The binder covers a surface of loops and short stretches of strand on the biotin carboxyl carrier protein subunit of an acetyl-CoA carboxylase from the TACK group of archaea. It is an 87-residue minibinder that meets the target with two helices. Every structure and change in binding described here is computed, and none is measured.

Target: MRKFRVKIGDKVFEVEVEEVGIEKPSIPIEVPAPPPPPGEVTPPRPTAEVKAPIAKVPGLVQAPIPGTIISIKCREGDLVKAGDPLLVLESMKMENVIYSPKAGRIKKIYVSENVSVNFGDPLVEIE

Starting design: SRVRMIEDEINNKKEMQQQAIQMYKNNKRKLERALRRAKKKGDKKEQRRTEKKMRDMHADFKRNDREYDRMLRQLQRMLERAIREEQ

Computed backbone of the complex, before any changes:
Amino acid sequence: MRKFRVKIGDKVFEVEVEEVGIEKPSIPIEVPAPPPPPGEVTPPRPTAEVKAPIAKVPGLVQAPIPGTIISIKCREGDLVKAGDPLLVLESMKMENVIYSPKAGRIKKIYVSENVSVNFGDPLVEIE
Amino acid sequence: SRVRMIEDEINNKKEMQQQAIQMYKNNKRKLERALRRAKKKGDKKEQRRTEKKMRDMHADFKRNDREYDRMLRQLQRMLERAIREEQ
């Protein structure tokens, strides 16, 4: 007797499991949905130390989500306007274009194609 | 001052969290449109693929959002400590 009502949409799940001595080998792995807590594997947050050295460089574009750089749409020295595409980041099989937050010239590009990035990693600096 | 630096980082992380939320909303709308098109065409394979992608994307968003919340809580504790030390 098992009742799995997995609600999609951000509500908690309603799961009911009965454990009976033996033999339920394939039962509920109701591995609690969360057990790899988001810190799935510990080491992956090399920047987990939230030390805010100089995180605030004016014009620094940082990664808002972790992912992999698929392509870079600009070069150092280019003039850009707010809203111009700078690069494409893949996360969860969705491509997300990172756009320039302001007009300016590309001063430095910190990443290259196929590089993985995490939250806050610098991507592009615009002056 | 150390208090100001921590406040600036908190604001920066909040801005980045909002960017991630907006990206999720945009992608969710794209997938919702794709799901409606697949349903209209009766394409069950595409319908299932899109639904799975929506579930995976939602789970990833929740995970990333919890990481932002964790980082912000940590920064808030650092801010409170820094304020006490300045007194």

Each step makes one or more swaps in the binder and is judged against the current lead, initially the starting design.

## Step 1: M57→P

What does proline do in helix 2?

Prediction: Computed binding goes down sharply. M57 only grazes the target's M92 and M94, yet the variant has no reliable placement. Proline lacks the backbone NH that a helix needs, so it probably distorts the scaffold.

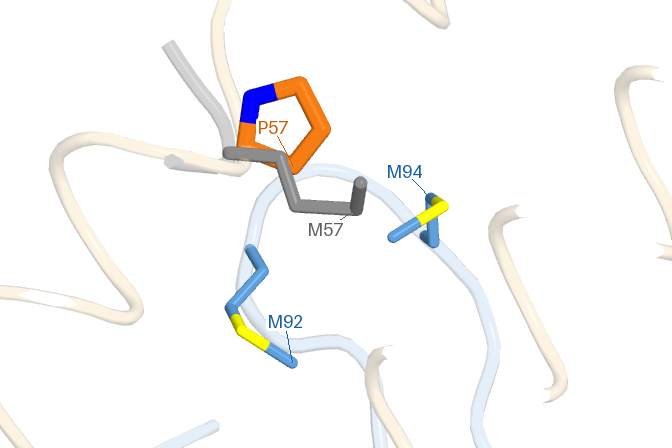
M57→P near target M92 and M94, with the old side chain gray, the new one orange and target residues blue. The close-ups each come from a single predicted structure, whose polar contacts are dashed; some don't hold up in repeat predictions, and the text doesn't count them.

## Step 2: E15→D

Does shortening this helix 1 acid matter?

Prediction: The computed effect is neutral. The binder shifts, but neither acid makes lasting contact with the target.

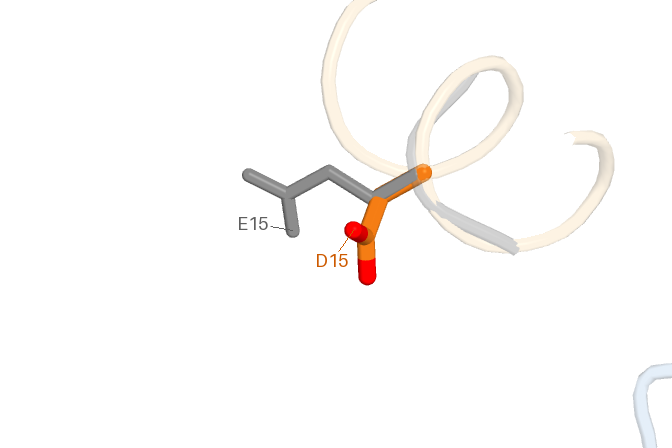
E15→D, with no target residue close enough to draw.

## Step 3: Y68→W

How does a larger ring fare in helix 2?

Prediction: The predicted effect is strongly negative. Y68 hydrogen-bonds to the backbone of target P64 and rests against target F119. With tryptophan, no convincing complex forms, perhaps because it is bulkier and lacks the hydroxyl.

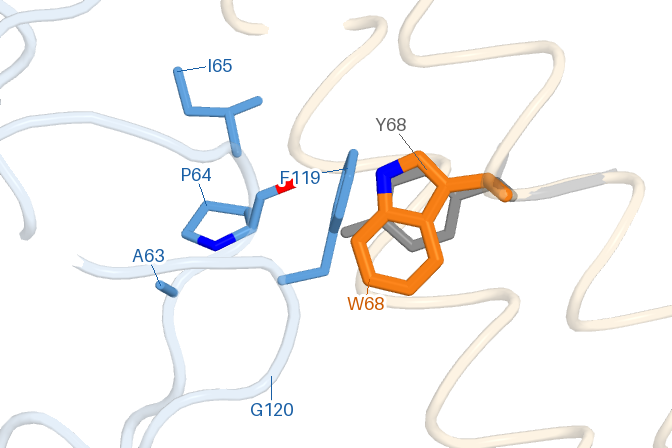
Y68→W, overlaid on the earlier pose beside target P64 and F119.

## Step 4: M16→E + D60→L

What if helix 1 gains an acid and helix 2 loses one?

Prediction: The pair is computed to be unfavorable. M16 lies against target Q62, which E16 merely brushes, and position 60 trades target M92 for P66. The binder moves, gaining hydrogen bonds from K13 and Q19 but losing those from N12 and Y68. Neither swap can be blamed alone.

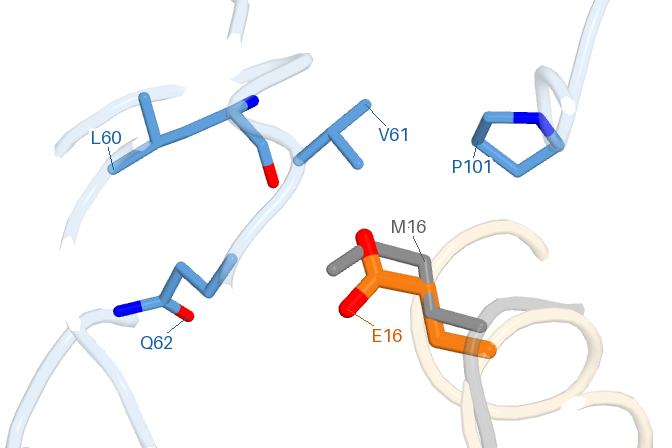
M16→E near target L60, V61, Q62 and P101.

## Step 5: L75→E

What does a charge late in helix 2 do?

Prediction: Computed binding stays about level. Although the binder settles differently, neither side chain consistently reaches the target.

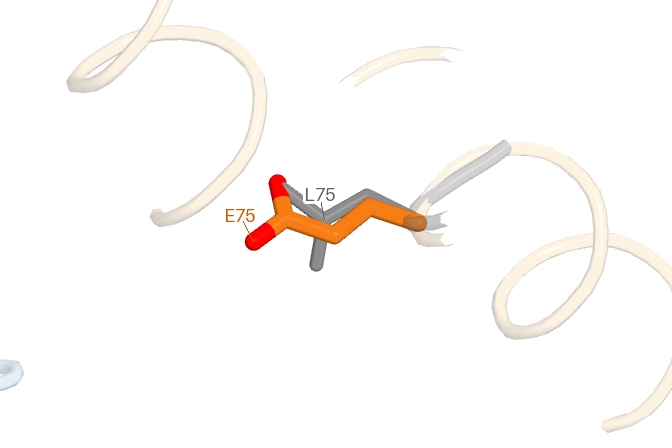
L75→E, with no target residue in view.

## Step 6: L31→Y

How does an aromatic side chain fare here in helix 1?

Prediction: The swap is predicted to weaken binding. Both residues touch target M94, but the binder moves, and its N64 exchanges contact with target P66 for a hydrogen bond to the P64 backbone. The larger ring may nudge the helices out of their preferred position.

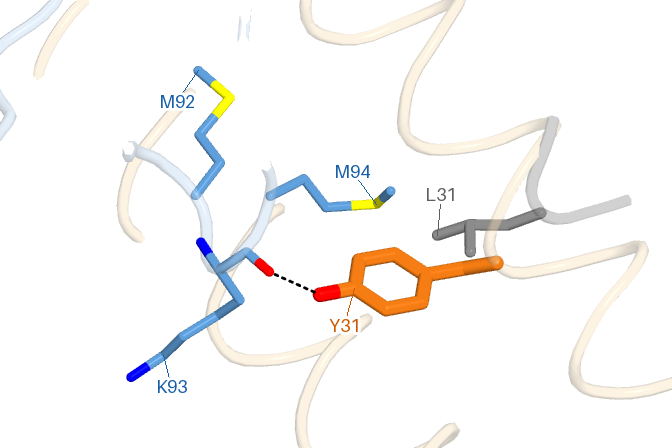
L31→Y beside target M92, K93 and M94.

## Step 7: L75→F

What about a ring at position 75?

Prediction: The predicted effect is negligible. The binder again shifts without engaging the target here, suggesting a tolerant position.

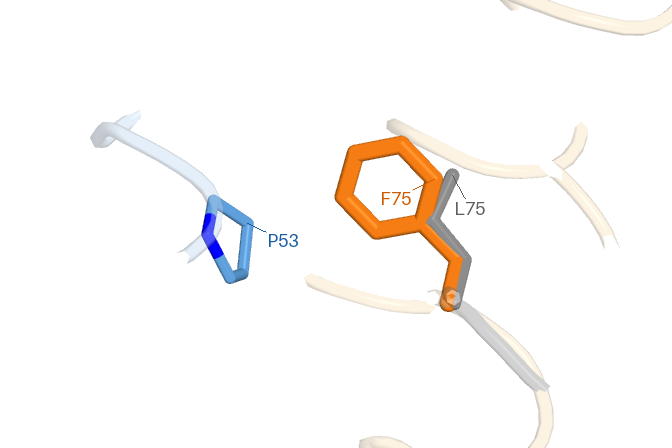
L75→F with target P53.

## Step 8: M23→W + R63→S

What follows from enlarging one side chain and shrinking another?

Prediction: Computed binding goes down steeply, and the binder's placement becomes uncertain. M23 nestles among target P64, I65 and N96, while R63 has no regular partner on the target. Crowding by the rigid tryptophan is plausible, though the swaps are not separated.

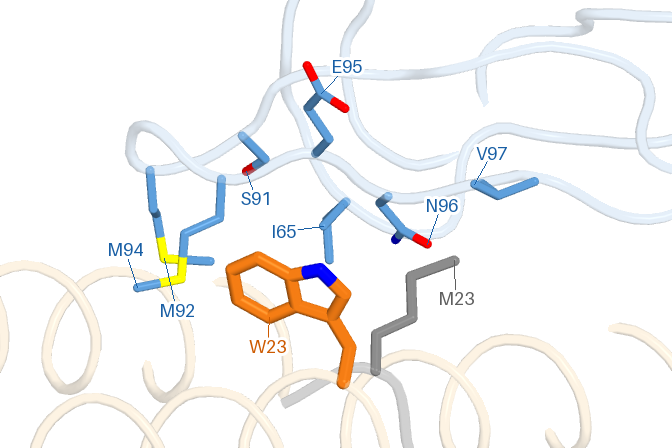
M23→W near target I65, M92, M94 and N96.

## Step 9: M16→W + D56→E

What do a larger ring and a longer acid do together?

Prediction: The pair is predicted to strengthen binding and becomes the current lead. W16 keeps methionine's contact with target Q62 and adds P64 and G120. Position 56 moves from target M92 to K93, whose positive charge suits an acid. Meanwhile, binder N12 loses its hydrogen bond to Q62, and binder N64 leaves target P66. This step cannot show which swap helps.

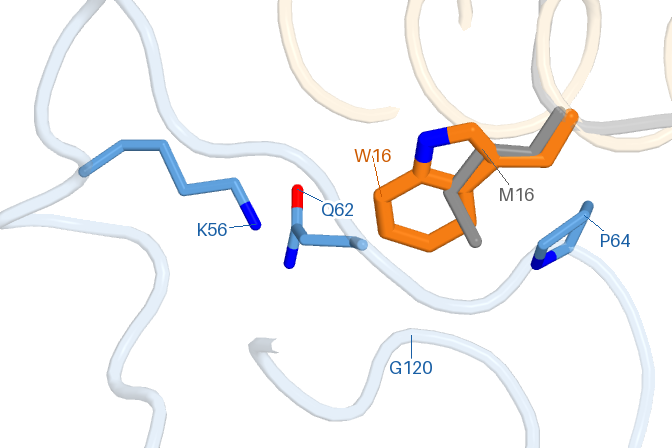
M16→W near target K56, Q62, P64 and G120.

## Step 10: K30→I

What happens when this helix 1 lysine becomes isoleucine?

Prediction: The swap is computed to be highly unfavorable, leaving no dependable binding arrangement. In the current lead, K30 lies along target M94. Its long, flexible chain may cover the methionine while keeping its charge in water, which short, branched isoleucine cannot imitate.

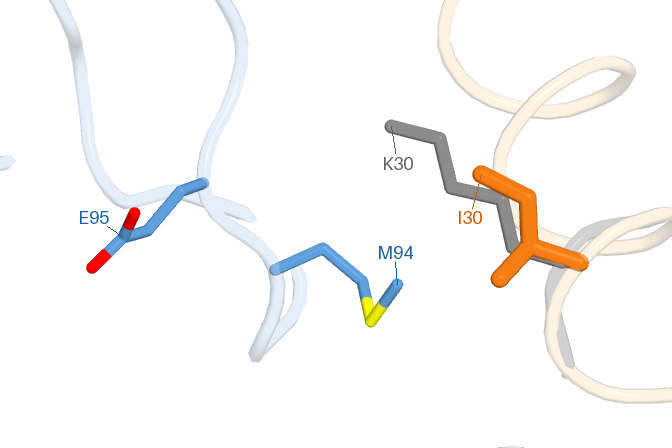
K30→I, overlaid on the earlier pose near target M94 and E95.

## Step 11: A20→L + M57→E

How do added bulk in helix 1 and added charge in helix 2 combine?

Prediction: The predicted effect is severely negative, with no credible complex. A20 skims target P64 and I65, and M57 now leans on target M92. Leucine may lack room, glutamate may suit its nonpolar neighbor poorly, or both.

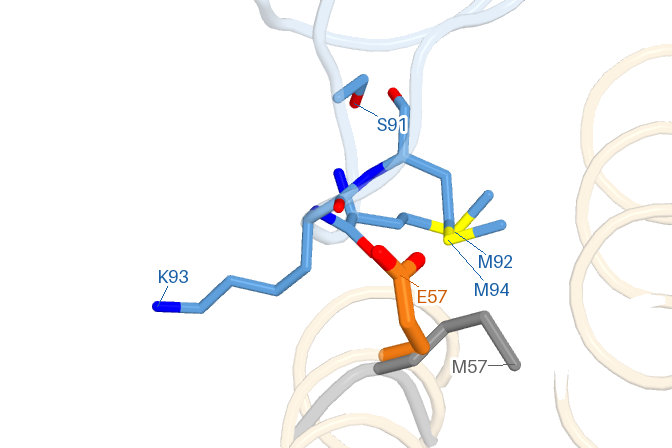
M57→E, overlaid on the earlier pose near target M92, K93 and M94.

## Step 12: A20→G + N27→L

What do glycine and leucine do together in helix 1?

Prediction: They are predicted to weaken binding greatly, and no trustworthy placement emerges. N27 touches target M94 and hydrogen-bonds to target N96, a bond leucine's side chain cannot make. Glycine removes A20's light contact and may loosen the helix. Either could be responsible.

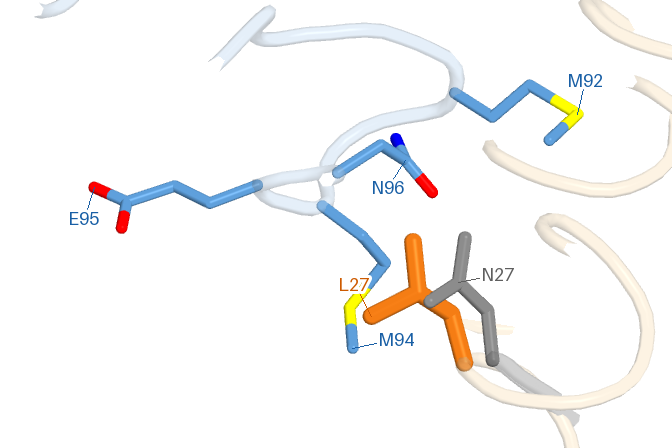
N27→L, overlaid on the earlier pose near target M94 and N96.

## Step 13: E56→N

How does a shorter, neutral residue compare in helix 2?

Prediction: Computed binding goes down. E56 sits against target K93, which asparagine hardly reaches. Lost length, lost charge or both may explain it.

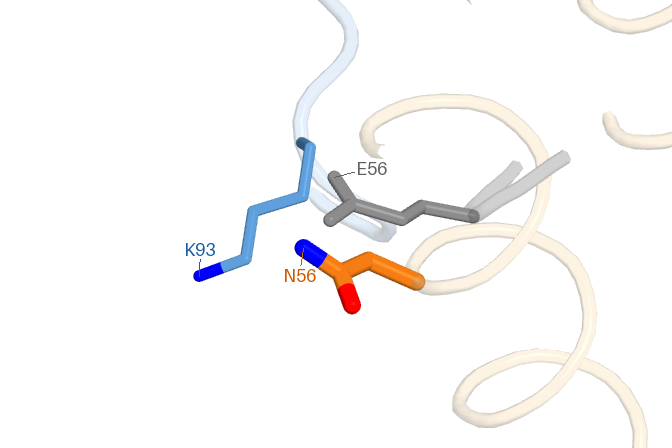
E56→N beside target K93.

## Step 14: E80→Q

Does removing a charge near the end of helix 2 matter?

Prediction: Computed binding is essentially unchanged. Neither residue holds onto the target. A shift lets binder R70 hydrogen-bond to the backbone of target A48 and binder M71 meet target V50, without net benefit.

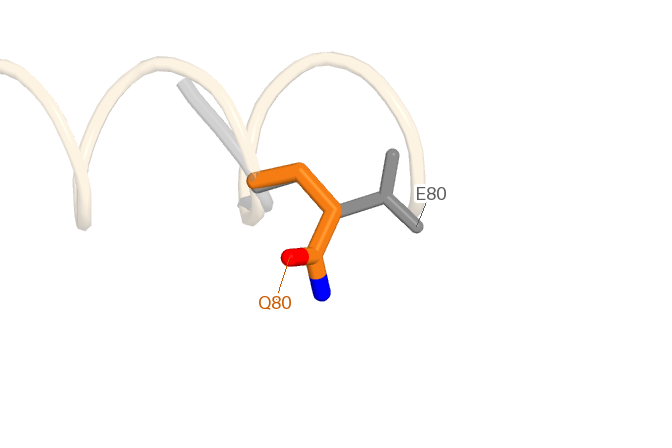
E80→Q, with no target residue near enough to show.

## Step 15: N27→G

What if position 27 has no side chain?

Prediction: The predicted effect is negative. Glycine loses the hydrogen bond to target N96 and scarcely meets target M94. As the binder moves, its L31 leaves M94 and its M57 arrives there. Together with step 12, this suggests that asparagine's amide matters, though glycine may also destabilize the helix.

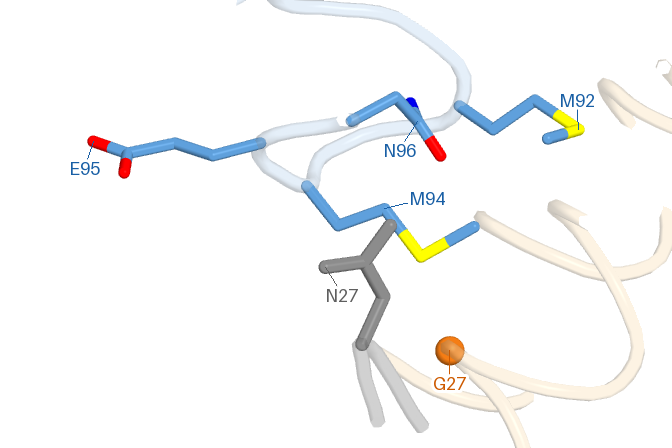
N27→G near target M92, M94 and N96.

## Step 16: M71→F

How does a ring compare with this helix 2 methionine?

Prediction: The swap is computed to be very unfavorable, and the complex is no longer well defined. M71 rests on target F119. Aromatic rings often pair well, but this spot may need a side chain that bends.

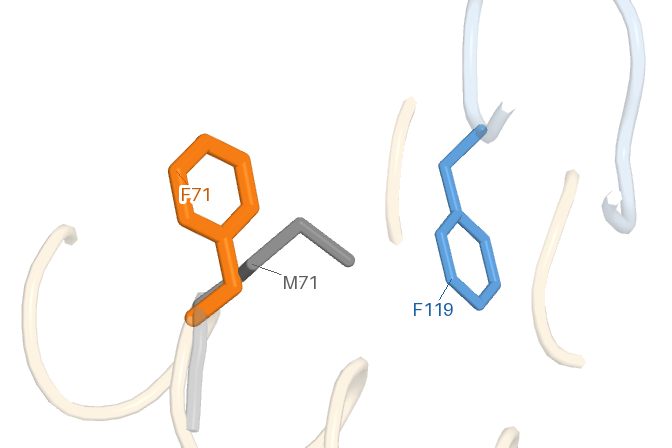
M71→F, overlaid on the earlier pose beside target F119.

## Step 17: R73→H

What does histidine do at this helix 2 position?

Prediction: The swap is computed to make little difference, consistent with neither residue keeping contact with the target.

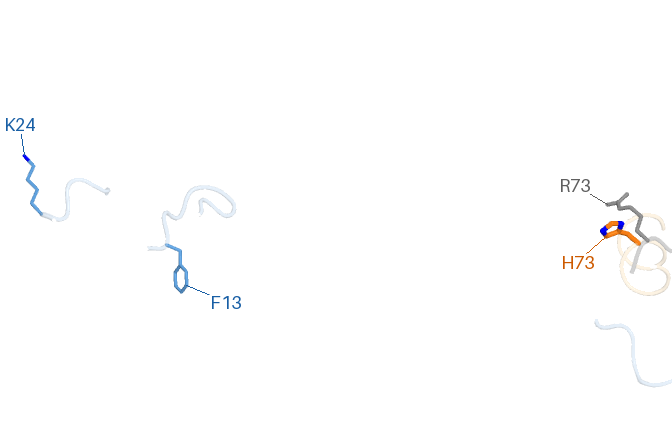
R73→H with target F13 and K24.

## Step 18: N64→F

What if a small polar residue in helix 2 becomes aromatic?

Prediction: The predicted effect is positive, and this becomes the current lead. N64 touches only target F119, whereas F64, with the binder slightly repositioned or turned, also reaches target I65, P66 and M92. The ring probably shields this nonpolar patch from water better than an amide can.

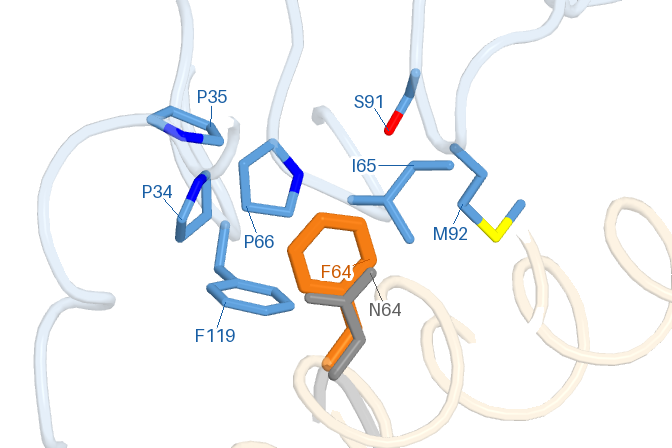
N64→F among target I65, P66, M92 and F119.

## Step 19: W16→M

What does restoring the original methionine in helix 1 do?

Prediction: Computed binding goes up, giving a new lead. M16 keeps target Q62 and G120 but gives up P64. The binder shifts, its N12 regains the hydrogen bond to Q62, and its E15 forms a salt bridge with target K56. The slimmer side chain may let helix 1 settle better. This hints that E56 drove the gain in step 9, although D56→E is never tried alone.

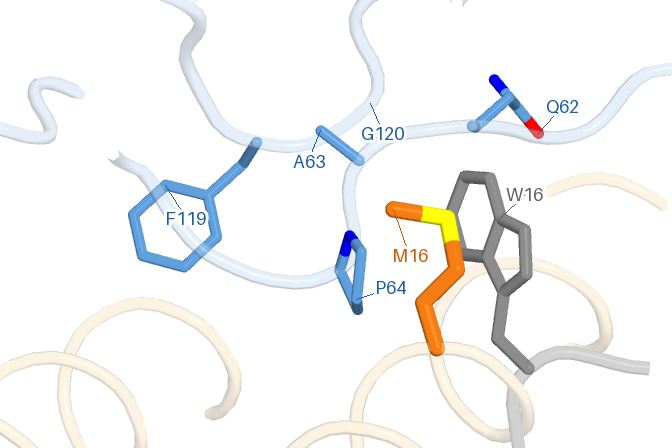
W16→M near target Q62, P64 and G120.

## What the target wants

The best design carries D56→E + N64→F. It is predicted to bind far more strongly than the starting design, with a confidently modelled interface.

Final design: SRVRMIEDEINNKKEMQQQAIQMYKNNKRKLERALRRAKKKGDKKEQRRTEKKMREMHADFKRFDREYDRMLRQLQRMLERAIREEQ

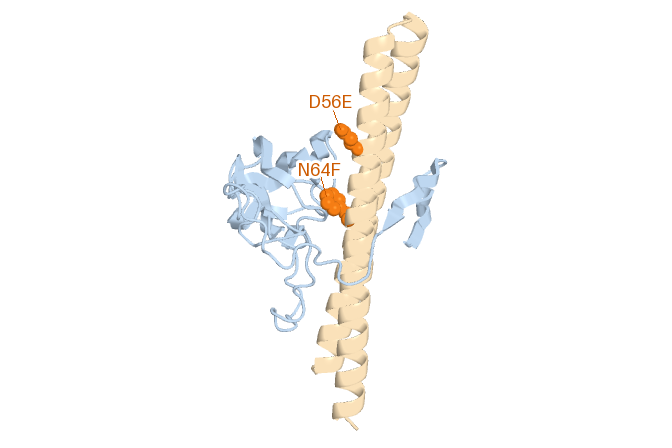
The final complex, with the target pale blue, the binder pale orange and side chains that differ from the start as orange spheres.

The predictions favor nonpolar cover for the target's P64, I65, P66, M92, M94 and F119. Phenylalanine at binder position 64 spans much of this surface, with flexible methionines at 23, 57 and 71 around it. Leucine at 31 and a long lysine at 30 suit target M94, and methionine at 16 suits target Q62 and G120.

They also favor well-placed polar groups: binder Y68 for the backbone of target P64, binder N27 for target N96, and a long acid at binder 56 for target K93. In the final model, binder N12, E15 and D60 add polar links to target Q62, K56 and K93, respectively.

The models argue against larger rings at binder positions 31, 68 and 71, isoleucine at 30, proline at 57 and glycine at 27. Changes at 20 and 23 look risky, but are tested only in pairs. Binder positions 73, 75 and 80 tolerate the swaps tried, with no predicted gain.